How does a binder grip a surface where greasy side chains lie among carboxylates? It has to cover the hydrocarbon without stranding the charges that it shields from water. That is the problem posed by this site on the surface-adhesin protein E-like domain-containing protein of Sphingopyxis sp. QXT-31, and our binder is a nanobody. Every structure and outcome here comes from computation, not measurement, and real binding may differ.

Target: MRAMMGMLAIAGAFGMAVPAMAQDWTFVTESDAGSVHYYDSASLKRSGGKVTFWSREDARNADVEDDYPLVSDALEEIDCAADKLRLIEIVDRDDQYQEVERFDFRSEVVWNAIAPNTVAASKRSAVCK

Starting nanobody: QVQLVESGGGSVQAGGSLRLSCAASGYISSRTRMAWFRQAPGKGDERVAVIGPSSGKTNYADSVKGRFTISQDNAKNTVYLQMNSLKPEDTALYYCASFIVYEGLYARLNWGQGTQVTVSS

Predicted structure:
Amino acid sequence: MRAMMGMLAIAGAFGMAVPAMAQDWTFVTESDAGSVHYYDSASLKRSGGKVTFWSREDARNADVEDDYPLVSDALEEIDCAADKLRLIEIVDRDDQYQEVERFDFRSEVVWNAIAPNTVAASKRSAVCK
Amino acid sequence: QVQLVESGGGSVQAGGSLRLSCAASGYISSRTRMAWFRQAPGKGDERVAVIGPSSGKTNYADSVKGRFTISQDNAKNTVYLQMNSLKPEDTALYYCASFIVYEGLYARLNWGQGTQVTVSS
């Protein structure tokens, strides 16, 4: 007789499902230098033909200069109709994903044209539907 | 935030030279690029010259190539624009700006109030 019926269970009874926004890093592309680019599909917000999202560049195995950030997260906005992108915020991180430096661009909005065959163009294809 | 203060503007006859300075009041990250922009009356902003503080690499607008030189003195936290062979069409408010380049995209961090350059024929 197995007395381990108690294995059922019991964790589910505590109801710890907080509806926090979980990160969901989806692969976008790899750059020629070997940086791997993702976007956080759980962070997507759409409004008025524009989309905002967090993206990540992982350069830890890339052919880059010694002082290049190991990981960078960027809050980006794409105007899908105008085919333009702006950076809202960048967070540089160490190899443990801890913040090293943060840049905020909200006071100086700059829209960039999205050039073909770029990481930005790959992000546009992933988030503009 | 880093403050940027321009100096060295003024009036000069065509063919003359001026040297602009942009003093930064604090830390400039190795990712930060510095640039000179100009705004002529009735025109939008034109990026004139860019320099990377770590790389030292420079880029120029076609309208100024061979005449203008951007440089930096990291010990003084200062960026310069040497302007030679000045033309009346170079008349503008010149200002410096700091910005990040990320994946070929620009984001501006700060800019100065500018210094006027007037070139008379």

Numbering is sequential along each chain, with no antibody scheme. At the outset, the binder's CDR1 residue Arg31 pairs with target Asp92, while its CDR3 lies across target Leu87, Ile90, Phe103 and Phe105. Each round mutates the best design so far, the parent sequence, which changes only when a variant beats it.

Assume Ser54→Gly/Glu103→Leu is introduced. Is binding expected to drop?

Prediction: No, it rises, and both mutations enter the parent sequence. In CDR3, Glu103 has a mixed setting: it hydrogen-bonds to target His37 and pairs with Lys123, but sits near the like charges of Glu57 and Glu76. Leucine gives up attraction and repulsion alike, resting against His37, while binder Tyr102 gains a hydrogen bond to target Glu57. In CDR2, glycine loses only a glancing touch on target Asp67. We cannot credit either mutation separately.

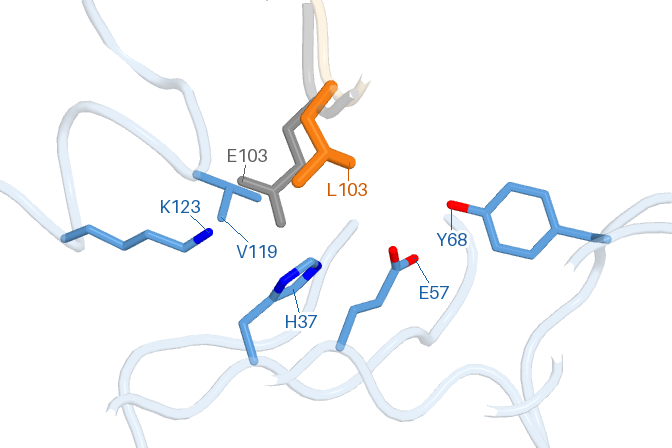
Glu103→Leu near target His37, Glu57 and Lys123, with the old side chain gray, the new one orange and target residues blue. Dashes in these pictures mark polar contacts in a single prediction; the text counts only contacts that most of the models share.

How would Thr32→Tyr/Ala107→Val/Arg108→Asn change the interaction?

Prediction: It would strengthen it, so all three are carried forward. The binder shifts, and CDR1's Tyr32 packs against and hydrogen-bonds to target Glu108, which threonine did not reach. In CDR3, Asn108 trades arginine's salt bridge with that glutamate for packing on target Val110 and hydrogen bonds to Asn112, including through backbone. Val107 keeps alanine's contact with target Leu87. Tyrosine and asparagine plausibly divide the polar work between them.

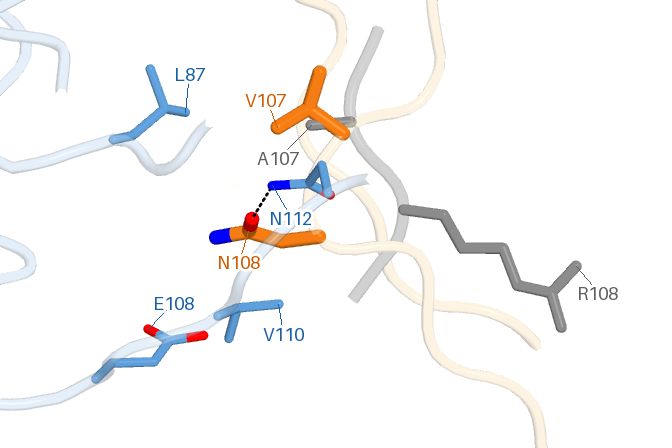
Arg108→Asn and Ala107→Val near target Leu87, Glu108, Val110 and Asn112, with the old binder laid onto the new pose.

Does Tyr32→His/Gly52→Ser/Tyr102→Phe raise, lower or preserve binding?

Prediction: It lowers it sharply. In the parent sequence, CDR3's Tyr102 packs on target Ala74, Glu76 and Leu87 and hydrogen-bonds to target Ser55, Glu76 and Lys123. Phenylalanine keeps the packing but, lacking the hydroxyl, loses those bonds. His32 merely grazes target Glu108, and Ser52 in CDR2 finds no lasting partner. The missing tyrosine hydrogen bonds are the likely cost.

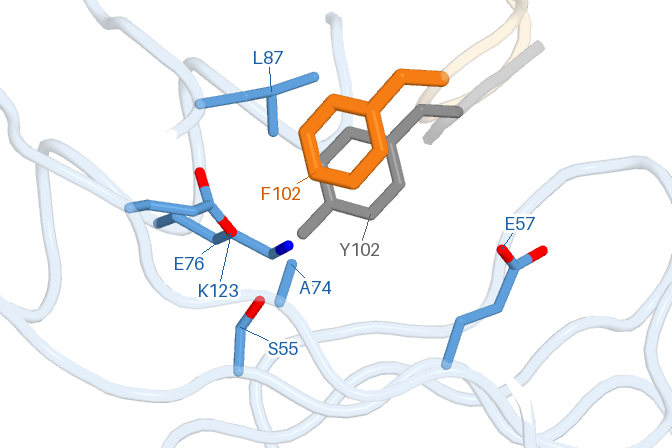
Tyr102→Phe among target Ser55, Ala74, Glu76, Leu87 and Lys123.

What binding outcome follows from Ser29→Leu/Val107→His?

Prediction: Severely impaired binding, with no reliable placement of the binder. Ser29 in CDR1 only brushes target Phe103 and Phe105, while Val107 rests on Leu87. A larger, polar imidazole may suit that leucine poorly, but we have no trustworthy new contacts to check.

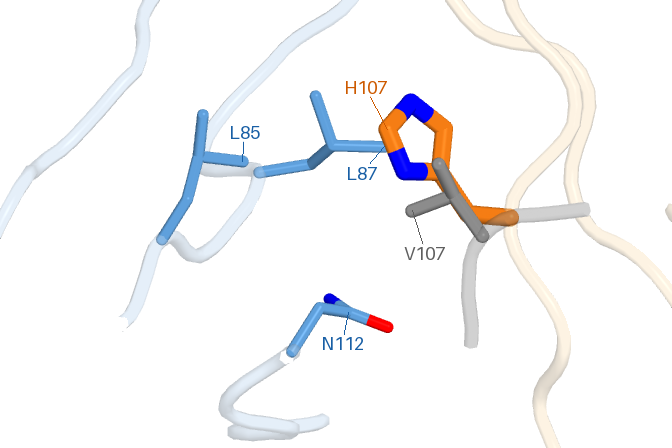
Val107→His near target Leu85, Leu87 and Asn112, with the variant laid onto the parent's pose.

Is the Tyr32→Phe/Arg33→Asn/Gly104→Leu variant a better binder than the parent sequence, worse, or the same?

Prediction: Much worse. Phe32 cannot hydrogen-bond to target Glu108 and lies against Phe105 instead. Neutral Asn33 forfeits the salt bridges from CDR1's Arg33 to target Glu65 and Asp67, and binder Lys57 also loses its pairing with Asp66. Leu104 in CDR3 adds no stable contact. Releasing the target's acidic loop probably contributes.

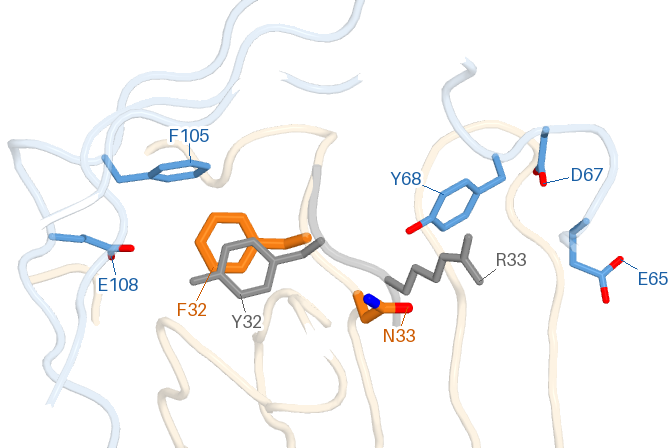
Tyr32→Phe and Arg33→Asn near target Glu65, Asp67, Phe105 and Glu108.

Would you expect Tyr32→His/Tyr102→Gln to help the binder engage?

Prediction: No, it should hinder engagement greatly. His32 again fails to hold target Glu108. Gln102 hydrogen-bonds to target Ser72 and touches Ala74 and Ile90, but abandons tyrosine's polar partners and Leu87. Being able to hydrogen-bond is apparently not enough when reach and shape change.

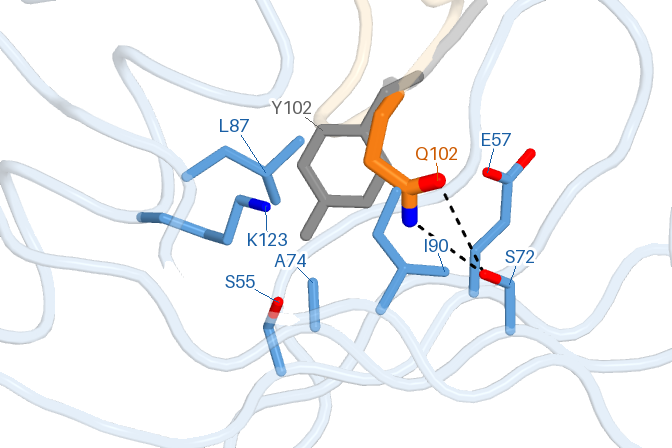
Tyr102→Gln among target Ser55, Ser72, Ala74, Leu87, Ile90 and Lys123.

Suppose we introduce Ser29→Met/Tyr102→Ser/Asn108→Tyr. Is binding expected to drop?

Prediction: Yes, steeply, and the binder moves. Ser102 offers a hydroxyl without the ring that carries it to tyrosine's partners, and only skims the surface. Tyr108 loses asparagine's hold on target Val110 and Asn112, and Met29 settles on nothing. Binder Leu103 gains contacts with target Glu57 and Ala74, evidently too little to compensate.

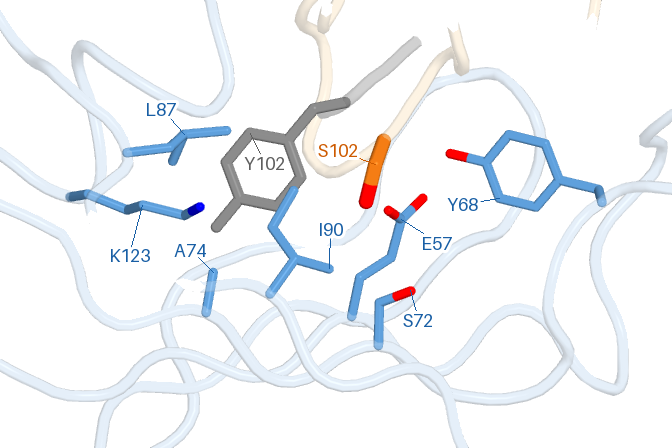
Tyr102→Ser near target Glu57, Tyr68, Ser72 and Ile90.

How would Ser30→Ile/Val101→Gly/Asn108→Phe change the interaction?

Prediction: It would weaken it greatly, leaving no credible bound arrangement. In the parent sequence, Ser30 and Val101 make only faint contact, whereas Asn108 hydrogen-bonds to target Asn112. Phenylalanine has no amide for that job, and glycine may loosen CDR3, though without a dependable structure both explanations are guesses.

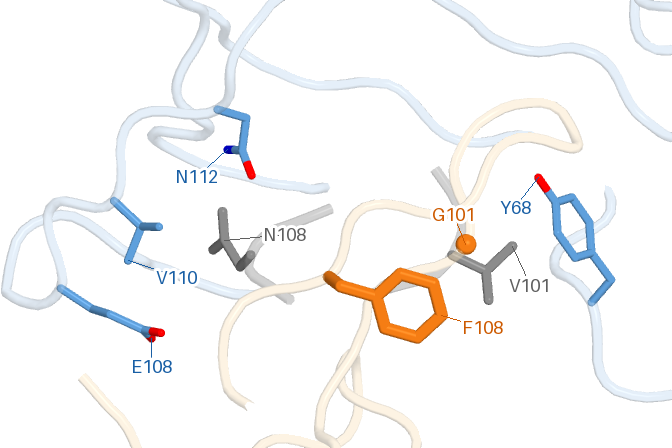
Asn108→Phe and Val101→Gly near target Tyr68, Glu108, Val110 and Asn112, with the variant laid onto the parent's pose.

Does Ser55→His/Gly104→Ile/Asn108→Asp raise, lower or preserve binding?

Prediction: It lowers it substantially. Aspartate has asparagine's size, but its side chain cannot donate a hydrogen bond. In a shifted pose it leaves target Asn112 and lies near the like charge of Glu108, which binder Tyr32 stops hydrogen-bonding. His55 in CDR2 keeps a link to target Asp67, now through backbone, and Ile104 just brushes Thr118. The disruption around target Glu108 looks the likeliest cause.

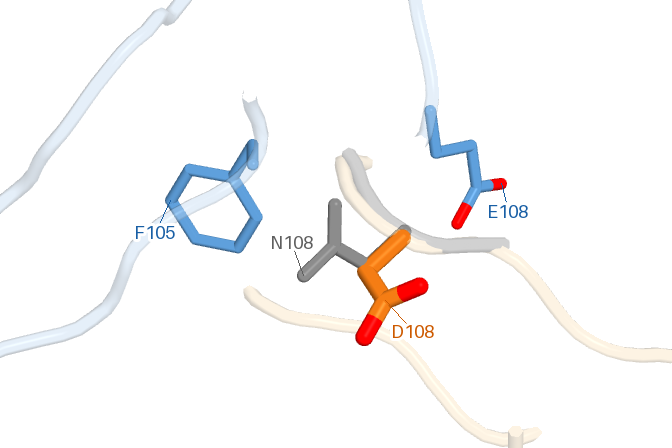
Asn108→Asp near target Phe105 and Glu108, with the old binder laid onto the new pose.

What binding outcome follows from Tyr102→Asp/Gly104→Arg?

Prediction: Heavily impaired binding. Asp102 loses tyrosine's packing and hydrogen bonds and brings a negative charge close to target Glu57. Arginine might seem a match for the acidic loop, but where glycine grazed target Tyr68, Arg104 only skims that residue and neighbors such as Asp63 and Glu65, forming no salt bridge.

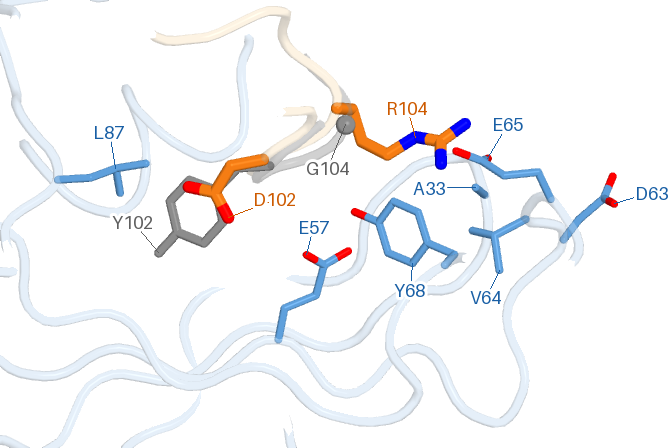
Tyr102→Asp and Gly104→Arg near target Glu57, Asp63, Glu65, Tyr68 and Leu87.

Is the Ser30→Ile/Lys57→Glu/Val107→Leu variant better than the parent sequence, worse, or the same?

Prediction: It binds far worse. Reversing the charge at CDR2 position 57 replaces a salt bridge to target Asp66 with an unfavorable approach to Glu65. The binder shifts, and its Tyr32 loses the bond to target Glu108. Ile30 now touches target Asp67, and Leu107 reaches Phe105 as well as Leu87, but the added packing seems not to repay the polar losses.

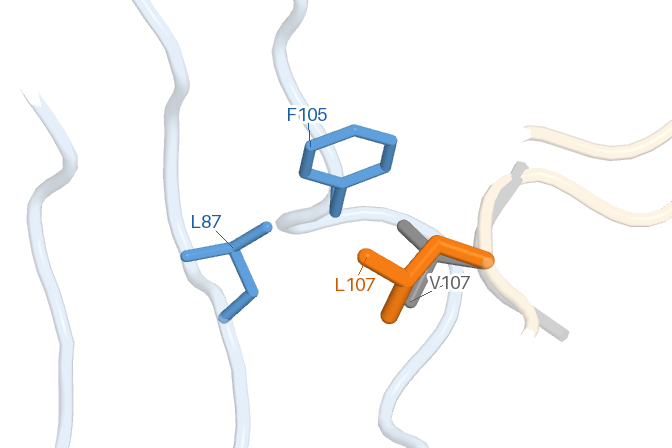
Val107→Leu beside target Leu87 and Phe105, with the old binder laid onto the new pose.

Would you expect Leu103→Glu/Leu105→Val/Tyr106→Glu to help the binder engage?

Prediction: Yes, it should help, and this becomes the parent sequence. Where leucine lay on target Val119 and Ala120, Glu103 packs on His37 and Val119 and restores the Lys123 salt bridge, although Glu76 remains close. Further along CDR3, Val105 gives up leucine's contact with target Thr118, and position 106 has no steady partner before or after. Binder Arg31 gains a hydrogen bond to target Ser72. Notice that we have reversed a mutation from the first round: the preference at 103 may depend on the surroundings, or the accompanying mutations may be responsible.

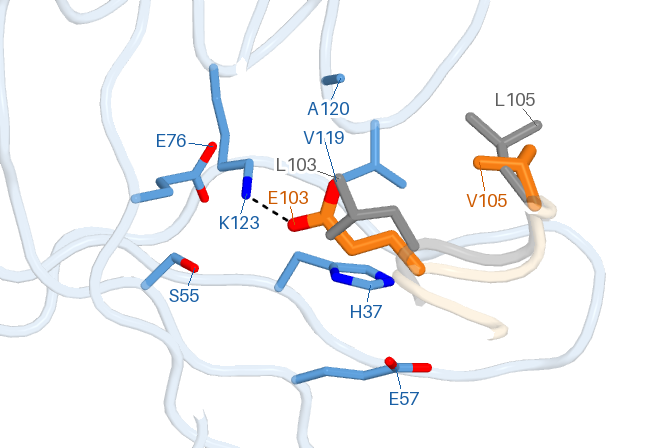
Leu103→Glu and Leu105→Val, with target His37, Glu76, Val119, Ala120 and Lys123.

Assume Tyr32→Asp/Asn108→Arg is introduced. Is binding expected to drop?

Prediction: Yes, by a wide margin. Arg108 recovers its original salt bridge with target Glu108 and touches Phe105, but surrenders Val110 and Asn112. Asp32, short and acidic, cannot take over tyrosine's bond to that glutamate. The ion pair appears a poor exchange for what tyrosine and asparagine supply together.

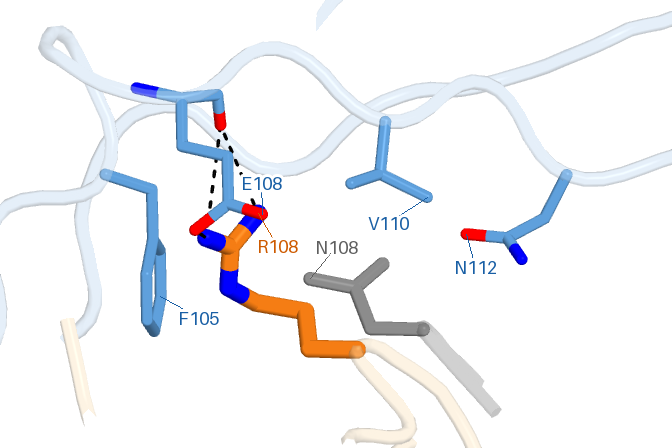
Asn108→Arg near target Phe105, Glu108, Val110 and Asn112.

How would Arg31→Gln/Ser55→Arg/Tyr102→Ala change the interaction?

Prediction: It would weaken it drastically, and no convincing complex emerges. Arg31 lies along target Ile90, Phe103 and Phe105 while its charged tip pairs with Asp92, a combination that shorter, neutral glutamine cannot reproduce. Alanine removes the ring and hydroxyl at 102, and arginine replaces the serine that bonds to target Asp67. Losing both central side chains probably matters most.

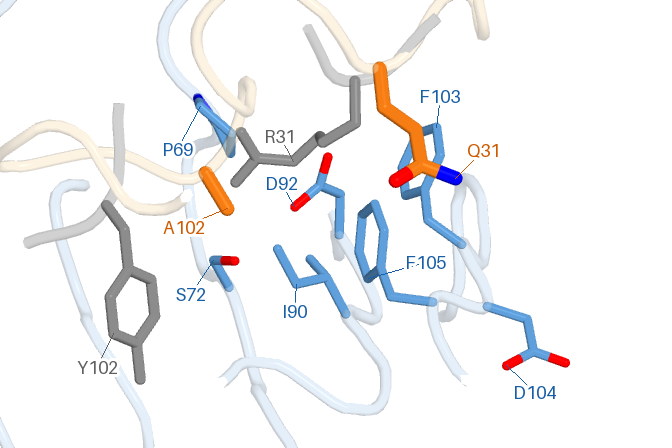
Arg31→Gln and Tyr102→Ala near target Ser72, Ile90, Asp92, Phe103 and Phe105, with the variant laid onto the parent's pose.

Does Ser30→Arg/Glu103→Ser/Leu109→Phe raise, lower or preserve binding?

Prediction: It lowers it. Arg30 turns serine's hydrogen bond with target Glu101 into a salt bridge. Ser103 does the opposite at target Lys123, also leaving His37 and gaining a backbone bond to Glu57. Neither residue at CDR3 position 109 has a lasting contact. With gains and losses so mixed, the contacts do not clearly explain the decline.

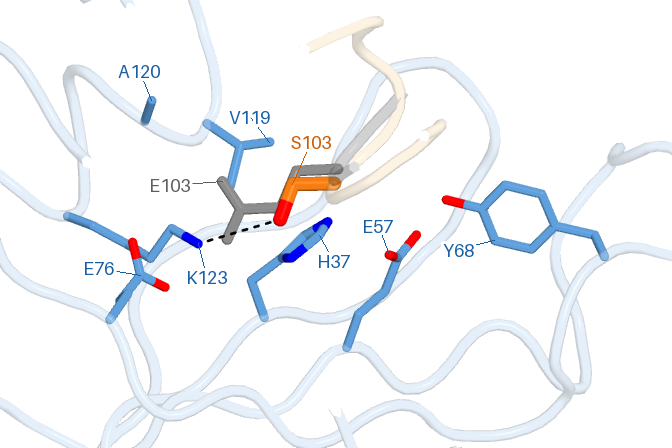
Glu103→Ser among target His37, Glu57, Val119 and Lys123.

What binding outcome follows from Arg33→Leu/Asn108→Asp/Leu109→Ile?

Prediction: Greatly impaired binding, in a shifted pose. Leu33 cannot keep the salt bridges to target Glu65 and Asp67, and Asp108 again deserts Asn112 for Phe105. Ile109, like leucine, has no steady partner. Binder Arg31 also slips off target Ile90 and Phe105, suggesting that these outer polar contacts help position the center.

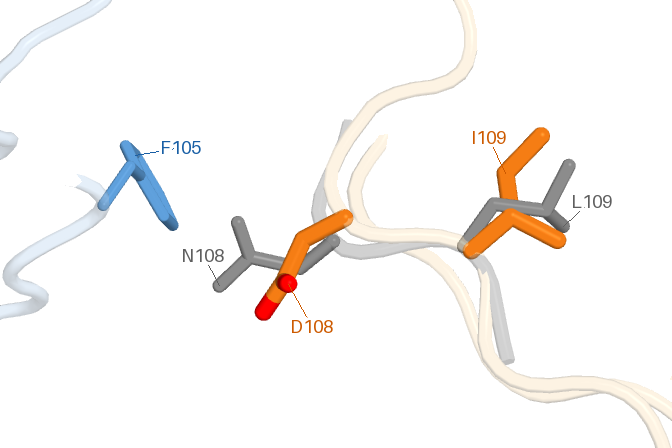
Asn108→Asp and Leu109→Ile, with target Phe105 and the old binder laid onto the new pose.

The best design is therefore the one from round twelve, carrying Thr32→Tyr/Ser54→Gly/Leu105→Val/Tyr106→Glu/Ala107→Val/Arg108→Asn. Its interface is confidently modelled, and it is predicted to bind far better than the start.

Final nanobody: QVQLVESGGGSVQAGGSLRLSCAASGYISSRYRMAWFRQAPGKGDERVAVIGPGSGKTNYADSVKGRFTISQDNAKNTVYLQMNSLKPEDTALYYCASFIVYEGVEVNLNWGQGTQVTVSS

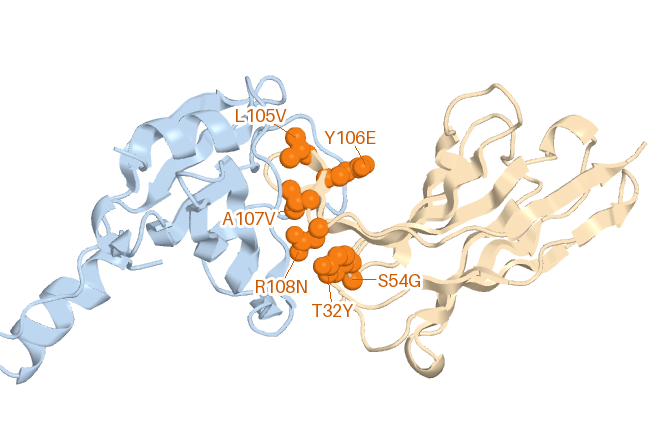
The final complex, with the target pale blue, the binder pale orange and side chains that differ from the start as orange spheres.

So what does this target want? Mutations always came in groups, so single-position preferences remain inferences, but the predictions favor side chains that both pack and make polar bonds. On the binder, that means Arg31 crossing the hydrophobic patch to target Asp92, Tyr102 reaching target Ser55, Glu76 and Lys123, and Tyr32 holding target Glu108. They also favor a neutral amide at binder 108 for target Asn112, and positive charges at binder 33 and 57 for the acidic loop from Glu65 to Asp67. Binder Ile100 covers target Leu87 and Phe105, compact valine serves at 107, and 103 accepts leucine or glutamate, with glutamate pairing to target Lys123 in the best design.

The predictions argue against replacing either tyrosine, even with phenylalanine, against bulk or charge at binder 108, and against acids at binder 32, 57 or 102. Enlarging the binder's Ser29, Ser30 or Gly104 never features in a predicted gain, and extra packing does not appear to make up for lost polar partners.